# Reading a nanobody interface one swap at a time

The target is a DUF4183 domain-containing protein from Bacillales.

Target sequence: MAASLINPNFKSKKYYVLASAGTITGSDLDLAANLFVDDNGAPITAFPNHAYFTLYINGMIQENGVATLTSSQLTILGGASLDGSDPIVLELGINF

Starting nanobody, numbered sequentially along the chain: EVQLVESGGGLVQAGGSLRLSCAASGFTGGIMSDGWYRQAPGKQRVVVASIKPADVTTYANSVKGRFTISRDNAKNTVYLQMNSLKPEDTAVYYCARDYVRDSEFHKSWGQGTQVTVSS

The predicted pose of the binder on its target:
């Protein structure tokens, strides 16, 4: 694209939760969307549609295979081993 | 800055009740958790009860069924109703708030309020 630069319609939204808020299922940690707050400090009820997500645990980026995400829930595989005080940030990359 | 101020502590006989209050001021948004903690003499501070977004509550096993955490958002105040008090509940009780600000996690503490349960 040499002559016309299109400003991409992309934004990052971040959502915050503590591991202690979640429910353990087997070895996994289930975190319902309504437990999260957004960057404005507001609780949410669902995660928006997104192109990809990035998961941070204790400020350390995680590979995507560590977790699954639906509009209503984040599940962290093996997350039962996390300390309840561990901060979790979910970053969504959103195209539109 | 956020400030948390506890009140409602005091001396009470075993089997009695107390209601602790934690008034928050200066704080806006980002609340991940409000909680009550206690520290008995010579012991570490431990969580007693917490309330999270969507009013999800949790309790330490030693207080379940006797203590109730609640929140009044209009007053920016968190409460701990303590019933059927035992001498083992004697401690300094602290409220704490976990919150997000500027994309960073923060925790603020109140000054503490003494609860003494006599036999």

None of these binders has been made or tested, so every structure and binding effect is a prediction.

## Side chains of CDR3 and CDR2

Would S103Q, in the binder's CDR3 loop, be preferred over the starting design? Yes, it is predicted to bind better, and it becomes the current lead. Serine hydrogen-bonds to target Y16, whereas the longer glutamine rests against that tyrosine. Elsewhere, binder A54 comes into contact with target N34. Covering more of the aromatic side chain may be worth more than the serine's hydrogen bond.

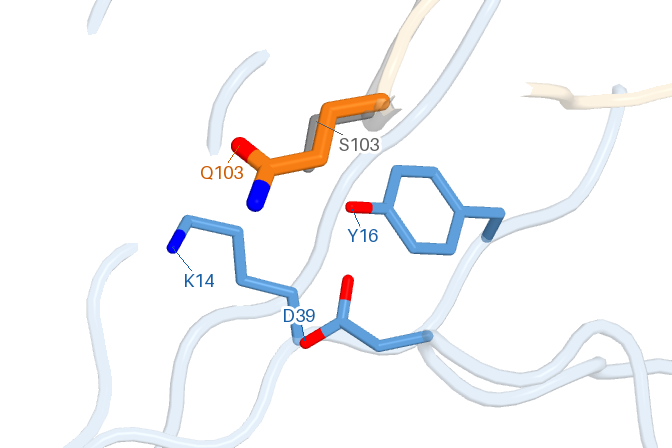
S103Q is shown with the old side chain in gray, the new one in orange, and target K14, Y16 and D39 in blue. Each close-up shows one of several predicted models, with close polar atoms joined by dashes; some don't hold up in repeat predictions, and the text doesn't count them.

What is the call on K52Q in CDR2: keep, cut or indifferent? Indifferent; predicted binding is flat, and the lead retains lysine. Lysine lies against target S20 and A21, while glutamine reaches only A21. Binder P53 also loses its contact with target L35, but binder Q103 gains a hydrogen bond to target K14, so the changes may roughly cancel.

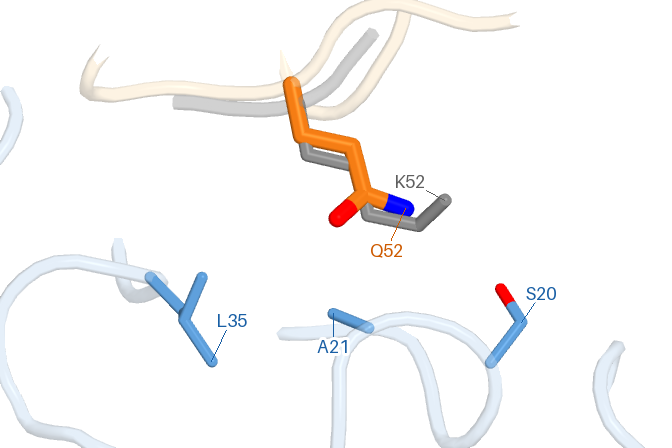
K52Q is shown beside target S20, A21 and L35.

Does T58K, also in CDR2, bind more tightly or more loosely than the current lead? More tightly, by prediction, and the swap is carried forward. Threonine has no lasting contact with the target. Lysine is long enough to donate hydrogen bonds to the backbone of target S20 and G22, where a helix gives way to a loop. Exposed carbonyl oxygens are good partners for its amino group, which probably explains the gain.

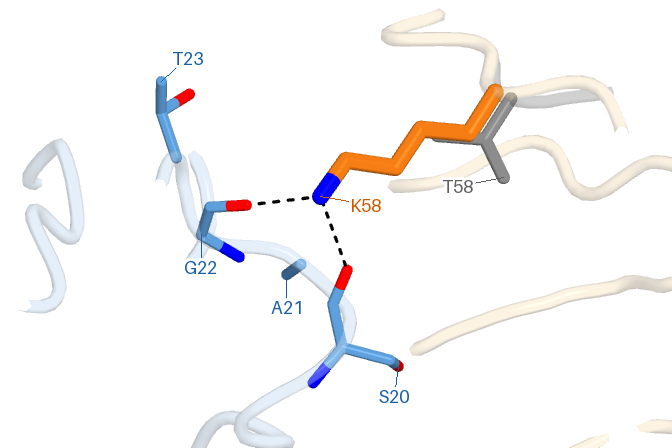
T58K is shown with target S20, A21, G22 and T23.

Does binding rise after V56Y in CDR2? No, it is predicted to fall, so valine stays. Both side chains sit against target L35, and the contacts alone do not explain the loss. One possibility is that a compact valine already suits this leucine, leaving the bulkier tyrosine with nothing useful to add and too little room.

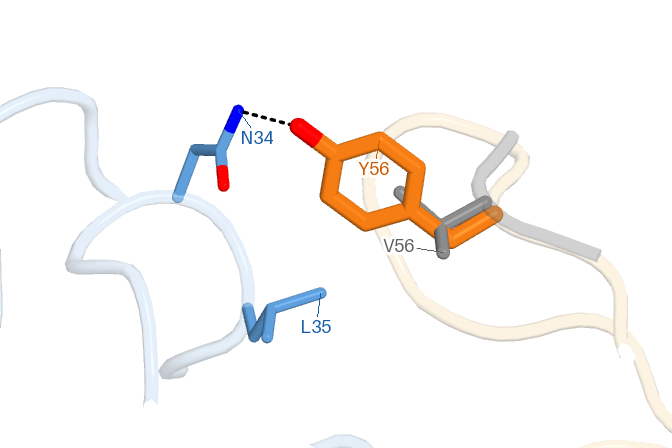
V56Y is shown near target N34 and L35.

## The target strand carrying Y16 and L18

Does M32L in CDR1 weaken or strengthen the association? It strengthens the modelled association, and this candidate takes the lead. Methionine touches target Y16, V17, L18 and V37. Leucine keeps all but V17, and binder K52 gains a hydrogen bond to target S20. Leucine is similarly hydrophobic but has fewer rotatable bonds, so it may fit this patch while giving up less freedom. Touching more residues need not mean fitting better.

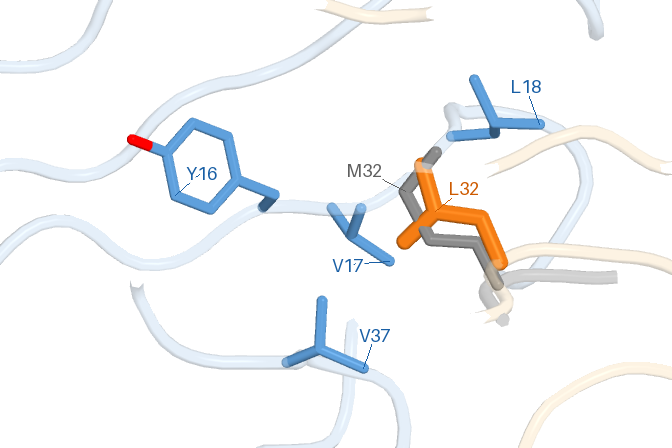
M32L is shown with target Y16, V17, L18 and V37.

Would L32K, at the same CDR1 position, be preferred over the current lead? No, the lead is predicted to bind far better. Its leucine nestles among target Y16, L18 and V37, while the lysine candidate cannot be placed reliably on the target at all. The likely obstacle is lysine's charge, which would have to shed water to enter a largely nonpolar patch.

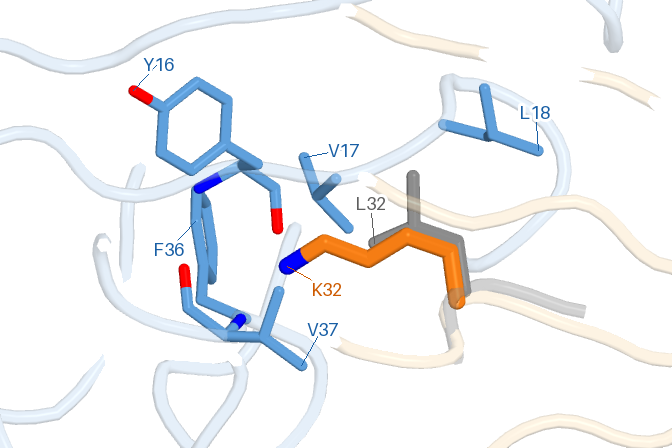
L32K is laid onto the earlier design's pose, with target Y16, V17, L18, F36 and V37.

Is F105H in CDR3 one to keep, one to cut, or a matter of indifference? Cut it; predicted binding worsens sharply. Phenylalanine spans target Y16, L18, P87 and V89, a hydrophobic surface formed by strand residues. With histidine, the binding arrangement becomes too uncertain to read. Its ring is aromatic too, but smaller and more polar, and presumably a poor substitute on this surface.

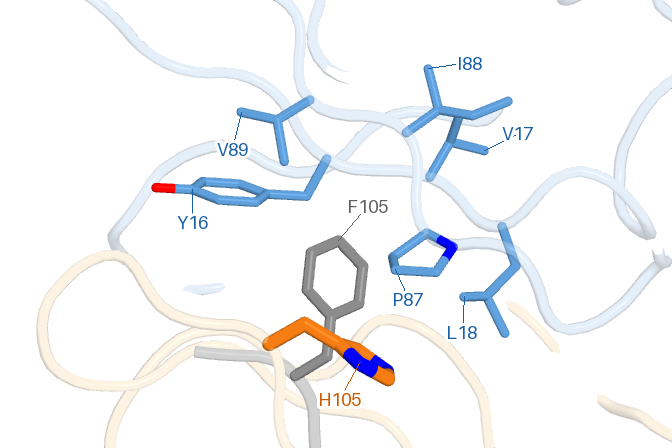
F105H is shown among target Y16, L18, P87 and V89.

Does V100P in CDR3 hold the target more tightly or more loosely? Far more loosely, according to the prediction, so the lead is unchanged. Valine leans on target Y16, and the proline candidate yields no dependable model of the complex. Proline removes a backbone NH and restricts the chain's angles, so it may distort the loop that also presents binder Q103 and F105.

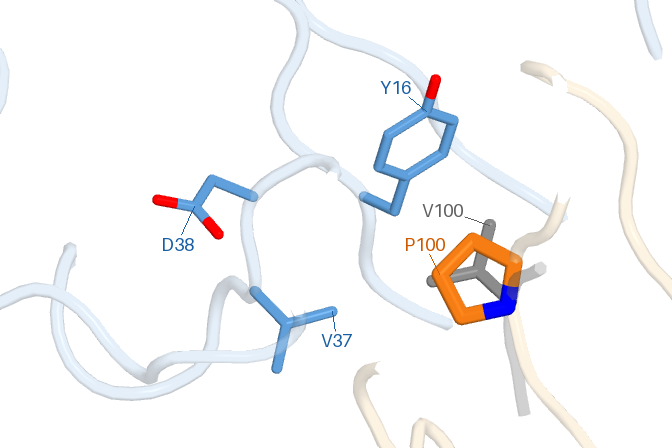
V100P is shown beside target Y16, V37 and D38.

Does binding rise with L32S in CDR1? No, computed binding falls steeply, and leucine is retained. The serine candidate has no clear docking position from which to read new contacts. A short, polar side chain would be expected to leave unfilled the space that leucine occupies against target Y16, L18 and V37.

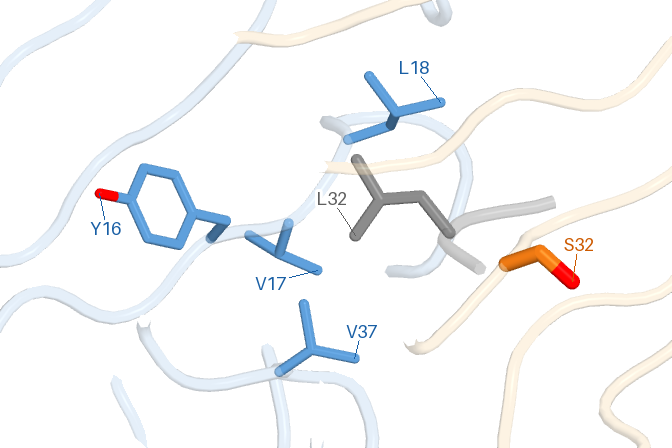
L32S is laid onto the earlier design's pose, with target Y16, V17, L18 and V37.

Does F105W in CDR3 strengthen the association or weaken it? It greatly weakens the predicted association, and phenylalanine stays. The fit against target Y16, L18, P87 and V89 gives way to a complex whose geometry is unresolved. Tryptophan offers ample hydrophobic surface, but its fused rings may be too large here. Taken with histidine, it suggests that this site is particular about shape as well as polarity.

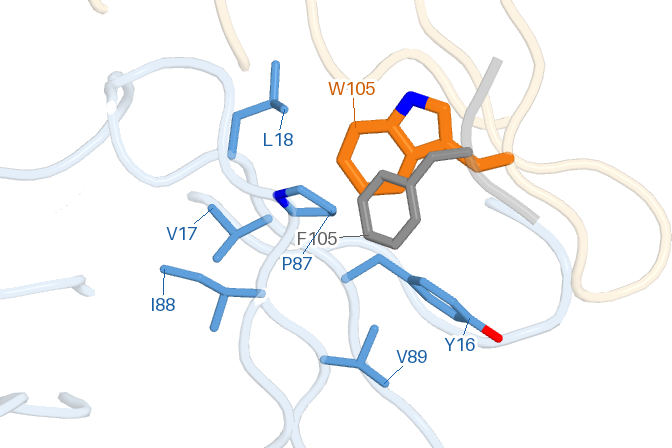
F105W is shown with target Y16, L18, P87 and V89.

Would V100E in CDR3 engage the target better than the current lead? No, the prediction favors the lead by a wide margin. Valine supplies a nonpolar contact with target Y16, whereas glutamate leaves the binder without a trustworthy placement. Pressing a carboxylate against an aromatic ring, with no compensating charge, is a plausible source of the penalty.

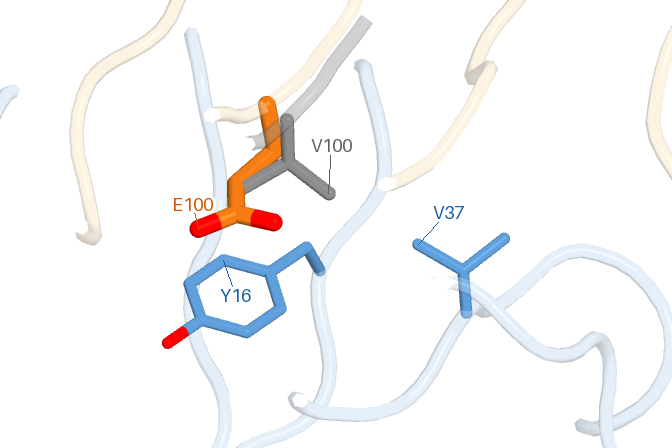
V100E is shown near target Y16 and V37.

Should L32Q in CDR1 be kept or cut, or does it make no difference? Cut; modelled binding is much worse. Glutamine is close to leucine in size, yet no convincing bound arrangement replaces leucine's contacts with target Y16, L18 and V37. Together with lysine and serine, this points to a need for hydrophobic character at position 32, which methionine supplies and leucine appears to supply in a better shape.

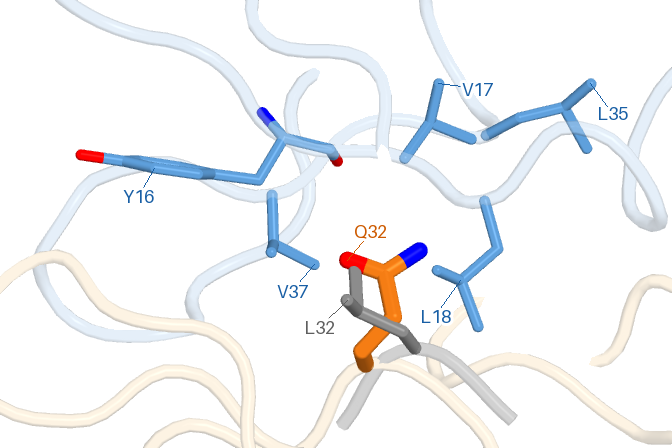
L32Q is shown among target Y16, V17, L18, L35 and V37.

## CDR2 beside target S20 and A21

Does K52Y in CDR2 bind more tightly or more loosely than the current lead? It is predicted to bind more tightly, and it becomes the lead. Lysine hydrogen-bonds to target S20 and touches A21. Tyrosine lies against both and hydrogen-bonds to the side chain and backbone of S20. Binder K58 also gains a bond to the backbone of target A21, as does binder Q103 to the target's K14 side chain. A rigid ring tipped with a hydroxyl may suit these small residues by combining packing with polar contact, as glutamine did not.

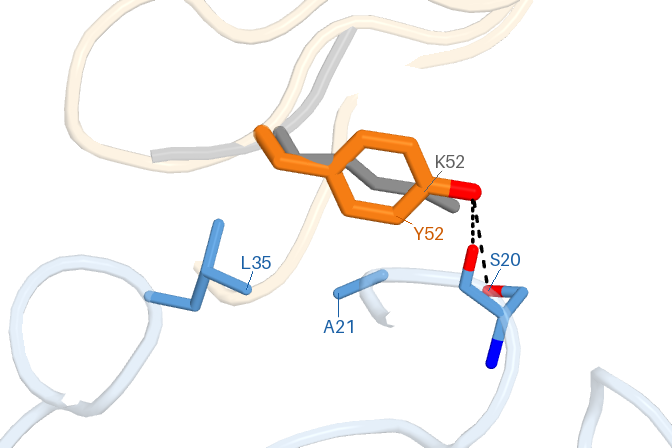
K52Y is shown beside target S20, A21 and L35.

Does binding rise after K58L in CDR2? No, it falls in the prediction, and lysine stays. Lysine hydrogen-bonds to the backbone of target S20, A21 and G22, while leucine only grazes S20. Leucine's side chain cannot donate a hydrogen bond, and the original threonine was probably too short, so this position seems to need both reach and a donor.

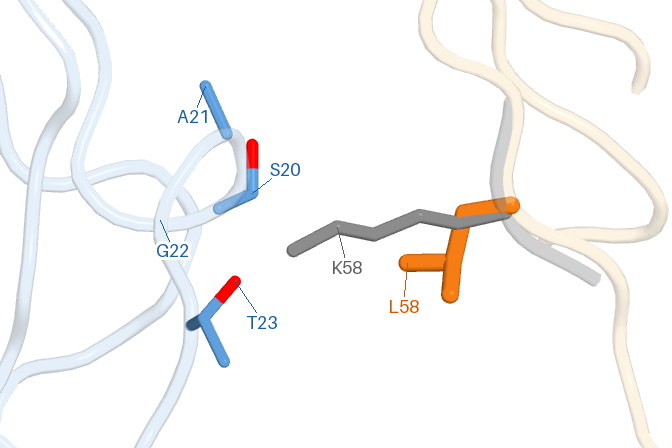
K58L is shown with target S20, A21, G22 and T23.

## Around target Y16 and the stretch from L35 to G41

Does G30D in CDR1 weaken or strengthen the association? It weakens the computed association, so glycine remains. In the current lead, glycine merely brushes target V37 and G41. Aspartate presses against both and hydrogen-bonds to the G41 backbone, so the contacts do not account for the loss. It may restrict a loop that benefits from glycine's flexibility, or bring negative charge too near target D38 and D39.

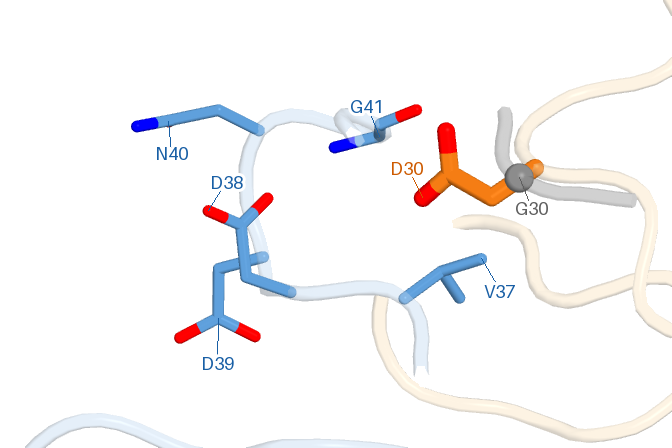
G30D is shown alongside target V37, D38, D39, N40 and G41.

Would Q103H in CDR3 be preferred over the current lead? No; neither is predicted to bind better, and glutamine is kept. Glutamine hydrogen-bonds to target K14 and rests on Y16. Histidine instead hydrogen-bonds to target Y16 and D39 and lies against D39. This neighborhood offers alternative polar partners, and one arrangement appears about as useful as the other.

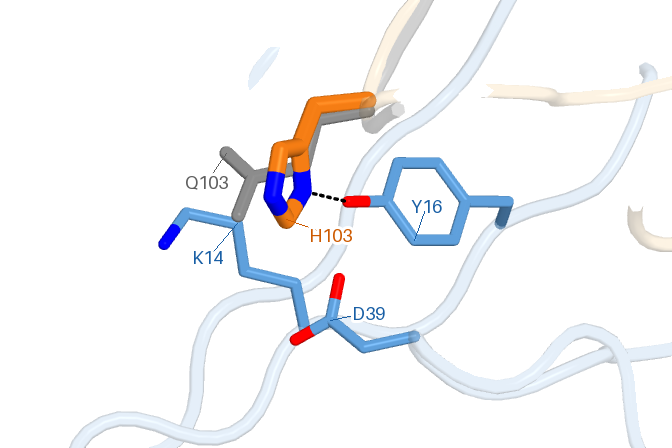
Q103H is shown with target K14, Y16 and D39.

What is the call on V100L in CDR3: keep, cut or indifferent? Indifferent; expected binding is level, and the lead keeps valine. Leucine preserves the contact with target Y16 and extends to target V37, while binder Q103 switches its hydrogen bond from target K14 to D39. There seems to be room for a larger hydrophobic residue, but little reward for it.

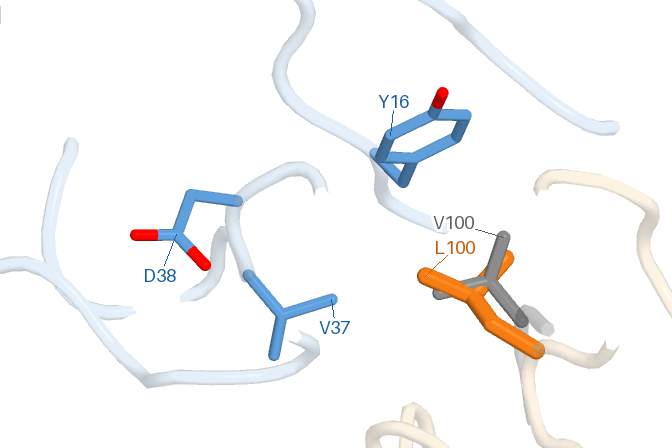
V100L is shown near target Y16, V37 and D38.

Does V100T, at the same CDR3 position, bind more tightly or more loosely? Neither; it is modelled to bind about as well, and valine again stays. Threonine has nearly the same branched shape and meets target Y16 just as valine does. The position apparently tolerates a neutral hydroxyl much more readily than glutamate's charge or proline's backbone constraint.

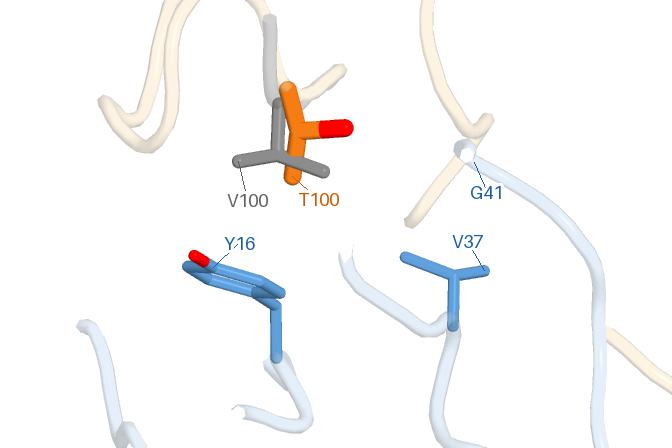
V100T is shown beside target Y16, V37 and G41.

Does binding rise after P53A in CDR2? No, predicted binding stays flat, and proline is retained. Both residues make contact with target L35. Alanine's methyl group seems enough for this small hydrophobic contact, which suggests that the loop does not depend on proline's rigidity.

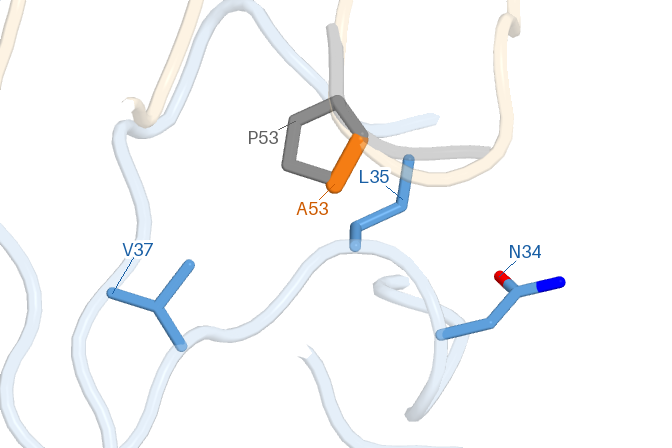
P53A is shown with target N34, L35 and V37.

## The interface as a whole

The best design in the series carries M32L, K52Y, T58K and S103Q. It is predicted to bind far better than the starting nanobody, and its interface is modelled with confidence.

Final sequence: EVQLVESGGGLVQAGGSLRLSCAASGFTGGILSDGWYRQAPGKQRVVVASIYPADVTKYANSVKGRFTISRDNAKNTVYLQMNSLKPEDTAVYYCARDYVRDQEFHKSWGQGTQVTVSS

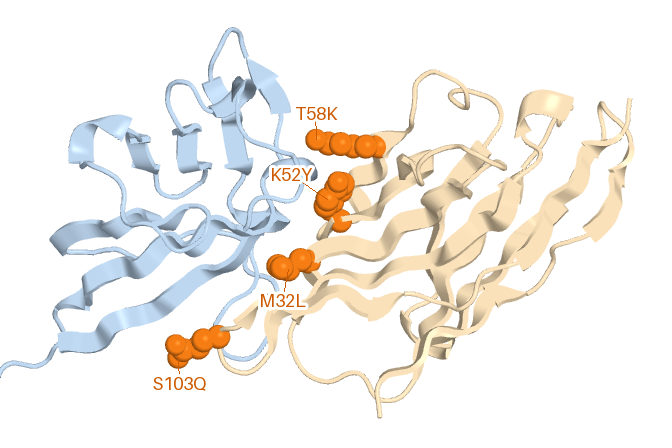
The whole final complex is shown with the target in pale blue, the binder in pale orange, and the side chains that differ from the start as orange spheres.

Above all, the predictions favor a well-fitted hydrophobic cover for target Y16 and L18. Leucine is the best residue tried at binder position 32, and phenylalanine is the best at 105, where it also reaches target P87 and V89. Position 100 supports them against target Y16 and accepts valine, leucine or threonine. Binder D98 touches target L18, but was never varied, so its importance is unknown.

Around that patch, the predictions favor side chains that can reach polar partners: tyrosine at 52 for target S20, lysine at 58 for the target backbone from S20 to G22, and glutamine or histidine at 103. Compact residues serve beside target L35, with proline or alanine at binder position 53 and valine at 56.

The swaps most strongly disfavored put a polar or charged residue at binder position 32, histidine or tryptophan at 105, or proline or glutamate at 100. Tyrosine at 56, leucine at 58 and aspartate at 30 carry smaller predicted costs and are also best avoided.